Target, a helix-turn-helix protein from the Rhizobium/Agrobacterium group: MLSFQTLQIITSPSGEEMVVLSKKEFDALAARVEEYDEDADDIAVYDARKAELENQGDAGLMPLEVSQAILKGDSRLRAIRKYRGLSQVDLATASRTAQGHISDIEKSRRSLTDATAERLAAAMDVPAGWLKG

Starting antibody Fv, with VH and VL each numbered sequentially: VH: EVQLQESGPSLVKPSQTLSLTCSVTGDSITDDSWSWIRKFPGNKLEYMGYISDSGGTLYHPSLKSRISITRDTSKNQYYLQLNSVTTEDTATYYCARDDMKYWGQGTSVTVSS VL: DIVLTQSPATLSVTPGDSVSLSCRASQSVDEALHWYQQKSHESPRLLIKYATDSISGIPSRFSGSGSGTDFTLSINSVETEDFGMYFCQQALFFPLTFGGGTKLEIK

Predicted starting complex, target first:
Amino acid sequence: MLSFQTLQIITSPSGEEMVVLSKKEFDALAARVEEYDEDADDIAVYDARKAELENQGDAGLMPLEVSQAILKGDSRLRAIRKYRGLSQVDLATASRTAQGHISDIEKSRRSLTDATAERLAAAMDVPAGWLKG
Amino acid sequence: EVQLQESGPSLVKPSQTLSLTCSVTGDSITDDSWSWIRKFPGNKLEYMGYISDSGGTLYHPSLKSRISITRDTSKNQYYLQLNSVTTEDTATYYCARDDMKYWGQGTSVTVSS
Amino acid sequence: DIVLTQSPATLSVTPGDSVSLSCRASQSVDEALHWYQQKSHESPRLLIKYATDSISGIPSRFSGSGSGTDFTLSINSVETEDFGMYFCQQALFFPLTFGGGTKLEIK
């Protein structure tokens, strides 16, 4: 995991944002890019999920922990539920939603309706937009 | 090839505890969630509750004070206990995988003095 | 709890007839409505999942429709093996609830 302790963002006169990081951090990043080809299948899966997350709108408003869980393969519902420390049974109880339906949503066997998203989000005390993306 | 079989007494006296066993073959009980359903005289079905793959339980609110669903993973069995039964608990009891695709044969339980 | 009202309570038909069984929910259950058949001395058998989804091994004469509060199970050209009880069950809210059933019997 690469950490950017010295990351700075500056804005050019044309309004373009640029990133400033140490040469040490840049060289570490470049070295990691060169290693990447050896695990291409895992990387392709990660890149596809990252692109999907970026295209869905509200991803930038979620905590980093949630976004990282989604990138690692969790559905939005599962990532948010685990972030709140809730089991499926806990969420079923708090939301009065059938646990089998929660499981179906988490495993992508059923889509999440707006009404169900509102109910689950309220039970988890999160914005409904986190589930709707 | 998943198979479930209920076992237990067919007659229980009022105020006693009803105890039933569901024996599962063709699936591991730690890989799925498992439920108990009962059918009253007059063809009314009631979902009683379930035990999840992780061992968590969820019960019908009307039964919550009297019901317990447990499991023994080494025997691949799960259990129903229903305390303080009355004649209104007379029913056919079914175990089922919680996706409702596989059911036991059902066992008839009469609560009578 | 979500109340499911099935109608009619009994439906008498001749083999070869086509029939529709109704299930009405006390509030919207989206598409999360399942249909079961139970013949005498047998366990319930899942026929239709999520209002319209077919189940492997179930004859194609069984189909489901509806969403929200009003649902229909249709049986095209009833066969003698189809007589028995039919139940709907909502799968959105806990506790899961069943309808009172429709008895399909020979006329």
């Amino acid at each position: 995991m690469l950490s950017f302790q010295t990351l700075q963002i500056i804005t050019s006169p044309s309004g373009e944002e640029m990133v400033v990081l140490s040469k040490k951090e840049f060289d570490a990043l470049a070295a990691r890019v060169e290693e990447y080809d050896e695990d291409a299948d895992d990387i392709a899966v990660y890149d596809a999920r990252k692109a999907e997350l970026e295209n869905q709108g509200d991803a930038g408003l979620m905590p980093l922990e949630v976004s990282q869980a989604i990138l690692k393969g969790d559905s939005r519902l599962r990532a948010i539920r685990k972030y709140r420390g809730l089991s499926q049974v806990d969420l079923a109880t708090a939301s009065r939603t059938a646990q089998g339906h929660i499981s179906d949503i988490e495993k992508s066997r059923r889509s999440l309706t707006d009404a169900t998203a509102e109910r689950l989000a309220a039970a988890m005390d999160v914005p409904a937009g986190w589930l709707k993306g | 090839e998943v198979q479930l079989q209920e076992s237990g007494p067919s007659l229980v006296k009022p105020s006693q505890t009803l105890s039933l066993t569901c024996s599962v073959t063709g699936d591991s009980i730690t890989d799925d969630s498992w439920s108990w359903i009962r059918k009253f005289p007059g063809n009314k079905l009631e979902y009683m509750g379930y035990i999840s793959d992780s061992g968590g339980t969820l019960y019908h609110p009307s039964l919550k004070s009297r019901i317990s669903i447990t499991r023994d993973t080494s025997k691949n069995q799960y259990y129903l206990q229903l305390n303080s039964v009355t004649t209104e608990d007379t029913a056919t009891y079914y175990c089922a995988r919680d996706d409702m695709k596989y059911w036991g044969q059902g066992t008839s339980v009469t609560v009578s003095s | 709890d979500i109340v499911l009202t099935q109608s009619p309570a009994t439906l008498s038909v001749t083999p070869g007839d086509s029939v529709s069984l109704s299930c009405r929910a006390s509030q919207s259950v989206d598409e999360a409505l399942h249909w079961y058949q139970q013949k005498s001395h047998e366990s319930p058998r899942l026929l239709i999942k999520y209002a319209t989804d077919s189940i492997s091994g179930i004859p194609s004469r069984f189909s489901g429709s509806g969403s929200g509060t009003d649902f229909t199970l249709s049986i095209n050209s009833v066969e003698t093996e189809d007589f028995g009880m039919y139940f709907c069950q909502q799968a959105l809210f806990f506790p899961l609830t069943f309808g009172g059933g429709t008895k399909l019997e020979i006329k």

All structures and effects on binding were computed by a prediction model, and none was measured.

## Round 1

The VH L58->V + VL L92->F variant was predicted to bind far less strongly than the starting design, which remained the reference. VL L92, in CDR-L3, had made a backbone hydrogen bond with target A98 and packed against target H101. VH L58, in CDR-H2, had only grazed the target around V89. The variant could not be placed reliably on the target. A bulky ring may have fitted poorly beside H101, but the two mutations could not be judged separately.

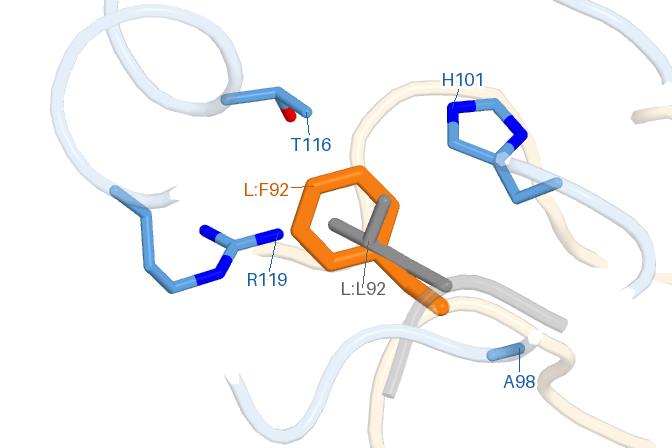
VL L92->F laid onto the earlier pose near target A98, H101, T116 and R119, with the old side chain gray, the new one orange and the target's residues blue. These views use one predicted model apiece and draw its polar contacts as dashes; the text follows the consensus of the predictions, so the two can differ.

## Round 2

For VL D30->E + VL A91->F, the computed call was much worse. VL D30, in CDR-L1, had hydrogen-bonded to target T113, while VL A91, in CDR-L3, had lightly touched target A98 and H101. No dependable binding mode emerged. Glutamate kept the charge and added little length, so crowding by phenylalanine seemed the likelier cause, though this was untested.

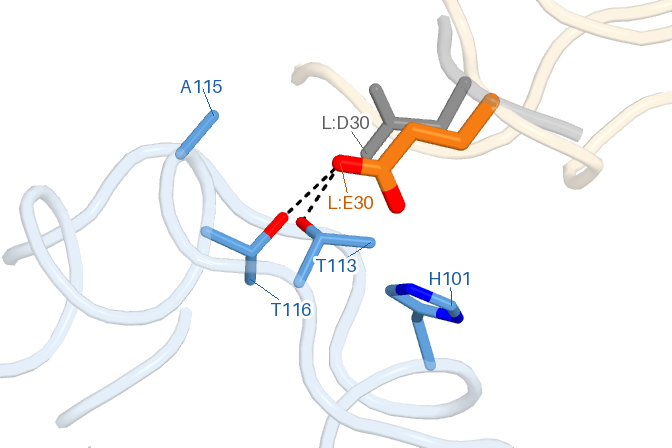
VL D30->E near target H101, T113, A115 and T116.

## Round 3

With VH Y50->G + VL F93->D, the predicted interaction was undermined. Glycine removed the CDR-H2 ring that had packed on target V89 and Q99, leaving no lasting contact there. VL position 93 traded packing on target R119 for a salt bridge with target R96, and the antibody sat differently. The new charge pair apparently did not make up for the loss of aromatic surface.

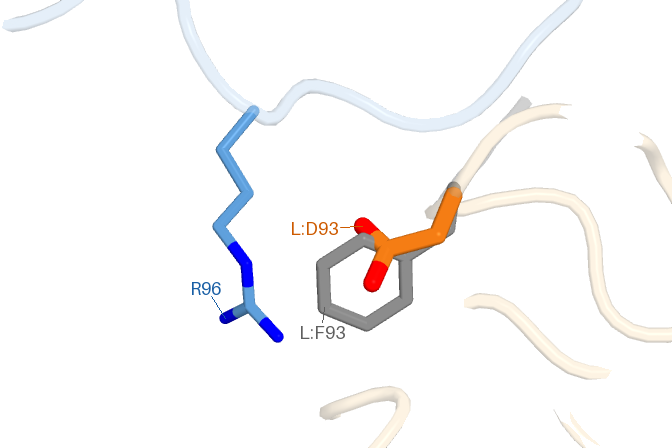
VL F93->D with target R96, the old binder laid onto the new pose.

## Round 4

VH S52->D was predicted to weaken binding greatly. The CDR-H2 serine had just brushed target V89. Aspartate hydrogen-bonded to target S87 and to the backbone of Q88 and V89, and packed on Q88. A carboxylate generally suits the start of a helix like this one, so the contacts did not explain the loss.

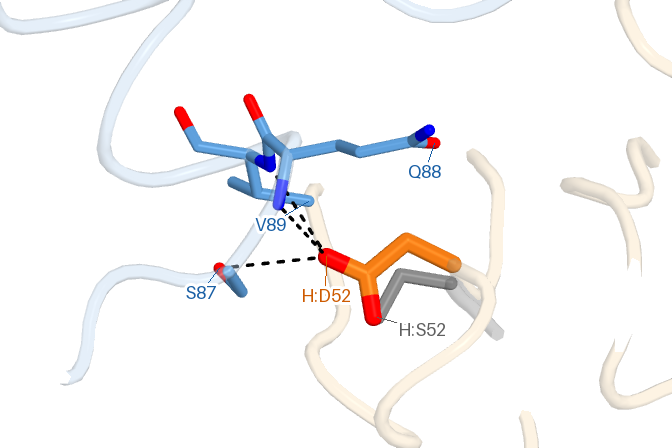
VH S52->D with target S87, Q88 and V89, the old binder laid onto the new pose.

## Round 5

Modelled binding of the VL D53->Q variant showed a large loss relative to the reference. The CDR-L2 aspartate had formed a salt bridge with target R110, whereas neutral glutamine made only glancing contact with R109 and R110. This arginine-bearing loop appeared to need a negative partner.

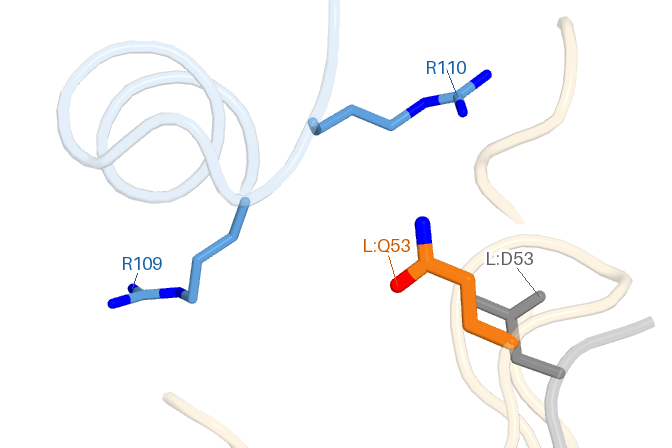
VL D53->Q near target R109 and R110.

## Round 6

VL A91->G seemed about neutral for predicted binding, and the reference was retained. Glycine skimmed target A98 and H101 just as alanine had, suggesting that the methyl group contributed little.

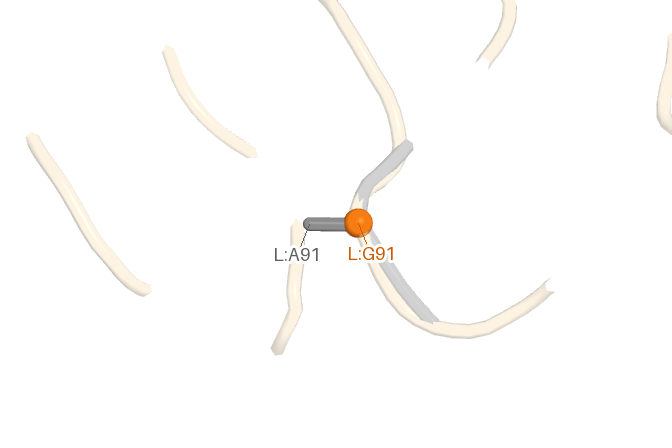
VL A91->G, with no target residue close enough to be drawn.

## Round 7

The VL L92->H variant was expected to bind far less strongly. It had no trustworthy pose to replace the one in which leucine met target A98 and H101. Histidine could still offer the same backbone hydrogen bond, so side-chain shape or polarity was the likely problem. Together with round 1, this suggested that an aliphatic group suited the site better than a ring.

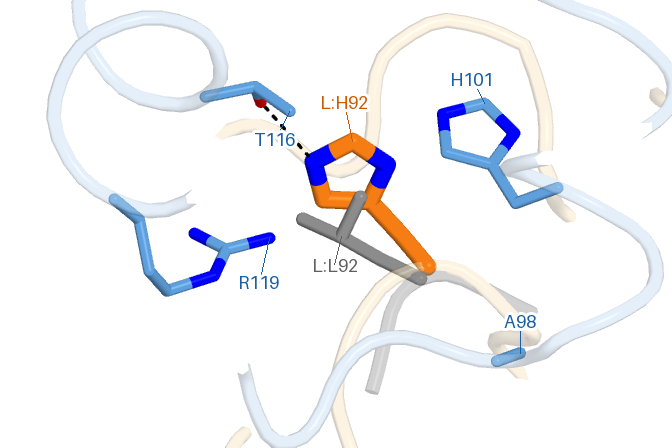
VL L92->H near target A98, H101, T116 and R119.

## Round 8

For VH S52->D + VL F94->S, the computed call was worse. This time VH D52 only packed on target V89. In CDR-L3, VL S94 kept the backbone hydrogen bond to target R96 and also packed against it. That bond evidently did not require phenylalanine, but the contacts gave no clear reason for the decline.

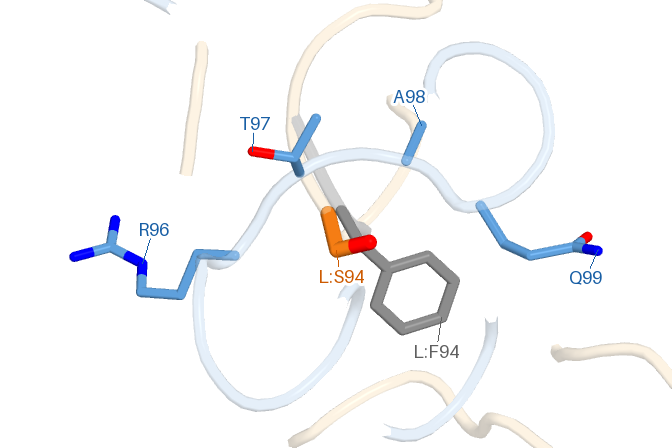
VL F94->S near target R96, T97, A98 and Q99.

## Round 9

With VL D30->F + VL D53->Y, the predicted interaction was severely undermined. Aromatic rings replaced the carboxylates that had engaged target T113 and R110, and no credible pose remained. Round 5 suggested that losing the charge facing R110 could have been enough, leaving the role of VL F30 unresolved.

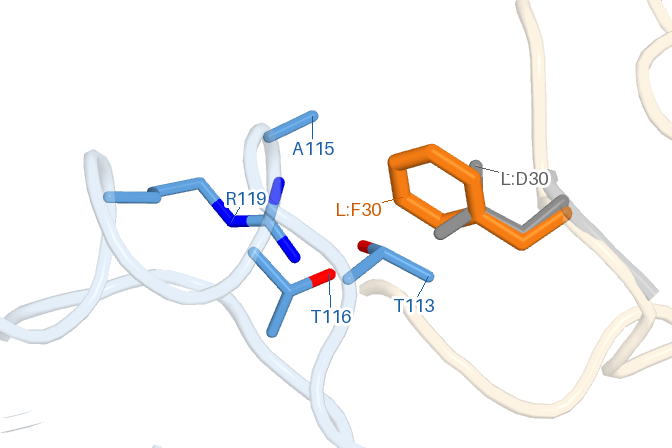
VL D30->F laid onto the earlier pose near target T113, A115, T116 and R119.

## Round 10

VH D98->E + VL L96->P was expected to weaken binding greatly. In CDR-H3, the hydrogen bond from VH D98 to target Q99 gave way to one from the longer glutamate to the backbone of target G100. VL position 96 lost its faint contact with target A98. Either the altered reach or a proline-distorted CDR-L3 might have been responsible.

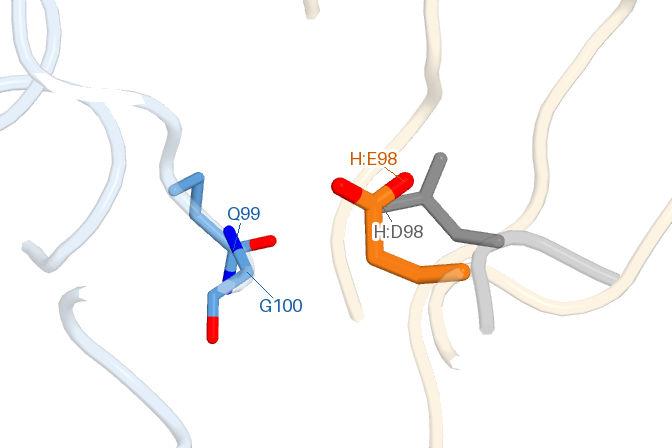
VH D98->E near target Q99 and G100.

## Round 11

Modelled binding of the VH S52->D + VL D30->E variant showed a gain, and it became the new reference. VL E30 kept the hydrogen bond to target T113, packed against it and also hydrogen-bonded to target T116. VH D52 stayed at the fringe of target V89, as serine had.

The extra reach of glutamate plausibly helped it span the threonines. However, VL D30->E was never tried alone and VH S52->D had been unfavorable by itself, so the gain could be assigned only to the pair.

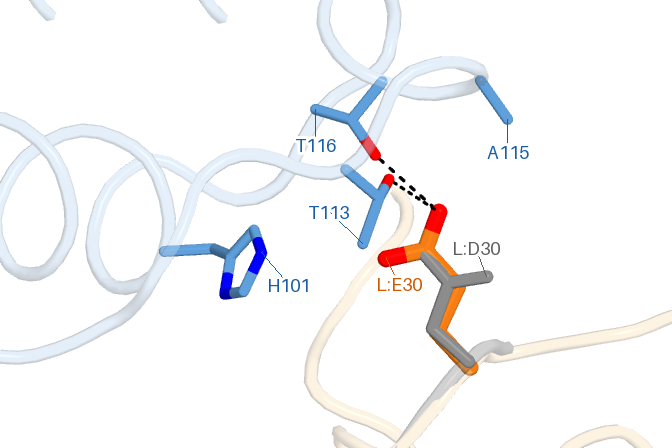
VL D30->E near target H101, T113, A115 and T116.

## Round 12

Placed in the new reference, VH D98->N seemed highly unfavorable to predicted binding and was dropped. The aspartate had no persistent target contact in that reference, while asparagine hydrogen-bonded to target Q99. These contacts did not account for the result. Lost charge may have mattered near the basic target surface, although the round 10 variant had kept the charge and also fared badly.

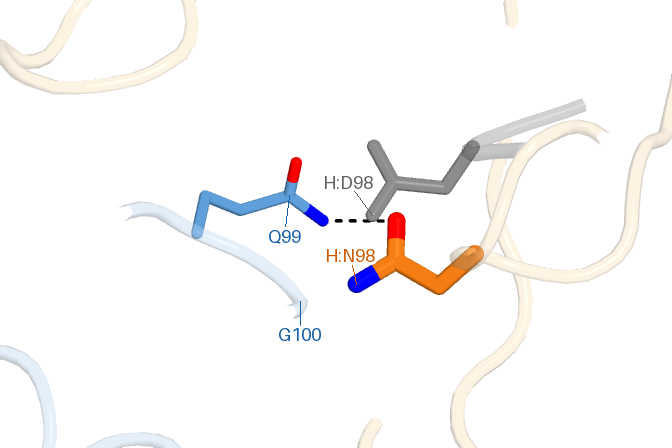
VH D98->N near target Q99 and G100.

## Round 13

The VH L58->E variant was predicted to bind more strongly, and it became the reference. Leucine had been packing on target V89, whereas glutamate held no stable contact. Elsewhere, VH S33 in CDR-H1 gained a hydrogen bond to target Q99. The benefit therefore looked indirect, perhaps arising from a small resettling of the VH loops.

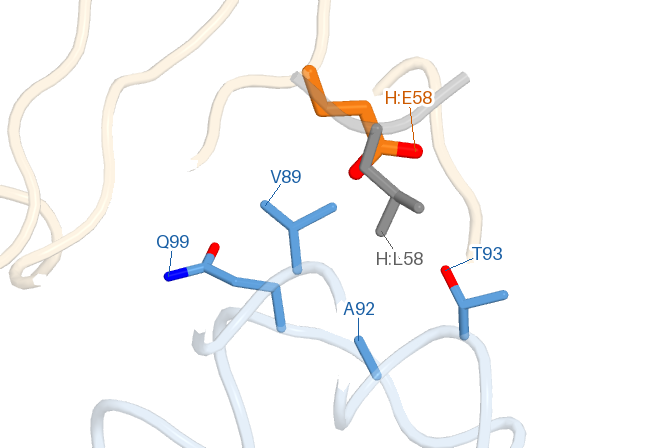
VH L58->E near target V89, A92, T93 and Q99.

## Round 14

For VH T57->A, the computed call was much worse, and the reference stood. Both residues made only marginal contact with target V89, so the interface offered no explanation. The branched, polar threonine may have helped CDR-H2 hold its shape.

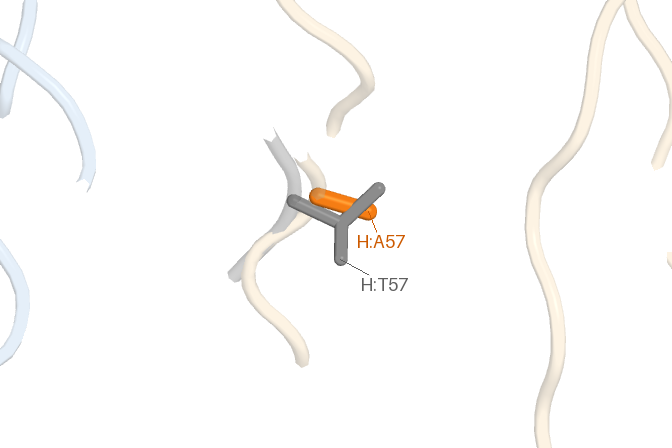
VH T57->A, the old binder laid onto the new pose, with no target residue close enough to be drawn.

## What the predictions favored

The best design came from round 13. It carried VH S52->D + VH L58->E + VL D30->E and was predicted to bind far better than the start.

Its sequence: VH: EVQLQESGPSLVKPSQTLSLTCSVTGDSITDDSWSWIRKFPGNKLEYMGYIDDSGGTEYHPSLKSRISITRDTSKNQYYLQLNSVTTEDTATYYCARDDMKYWGQGTSVTVSS VL: DIVLTQSPATLSVTPGDSVSLSCRASQSVEEALHWYQQKSHESPRLLIKYATDSISGIPSRFSGSGSGTDFTLSINSVETEDFGMYFCQQALFFPLTFGGGTKLEIK

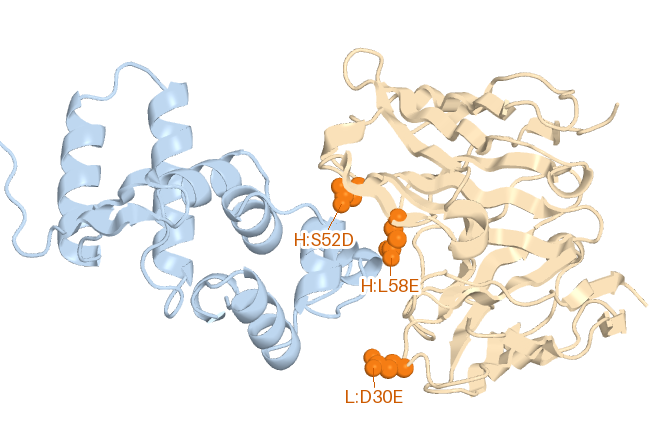
The final complex, with the target pale blue, the binder pale orange and the side chains that differ from the start as orange spheres.

The final interface was modelled with confidence and relied heavily on acids facing the target's arginines. VH D53 paired with target R78 and R81, VH D32 and D99 with target R109, and VL E31 with target R110. Conversely, VL K49 paired with target D104. The earlier contacts of VL E30 and VL D53 were not evident in this model, so individual pairings remained uncertain.

Tyrosines supplied packing, VH Y50 on target V89 and Q99, and VL Y50 on target H101, D104 and R110. Short polar side chains supplied hydrogen bonds: VH S33 to target Q88 and Q99, VH D52 to the backbone of target Q88 and V89, and VH D98 to target Q99 and S103.

Overall, the predictions favored keeping those acids and tyrosines, along with aspartate at VL 53 and VH 98, leucine at VL 92, threonine at VH 57 and a small residue at VL 91. They favored glutamate at VH 58, and aspartate at VH 52 only when accompanied by glutamate at VL 30. They argued against neutralizing VL D53 or VH D98, putting rings at VL 91 or 92, and treating an added hydrogen bond as sufficient evidence of a better design.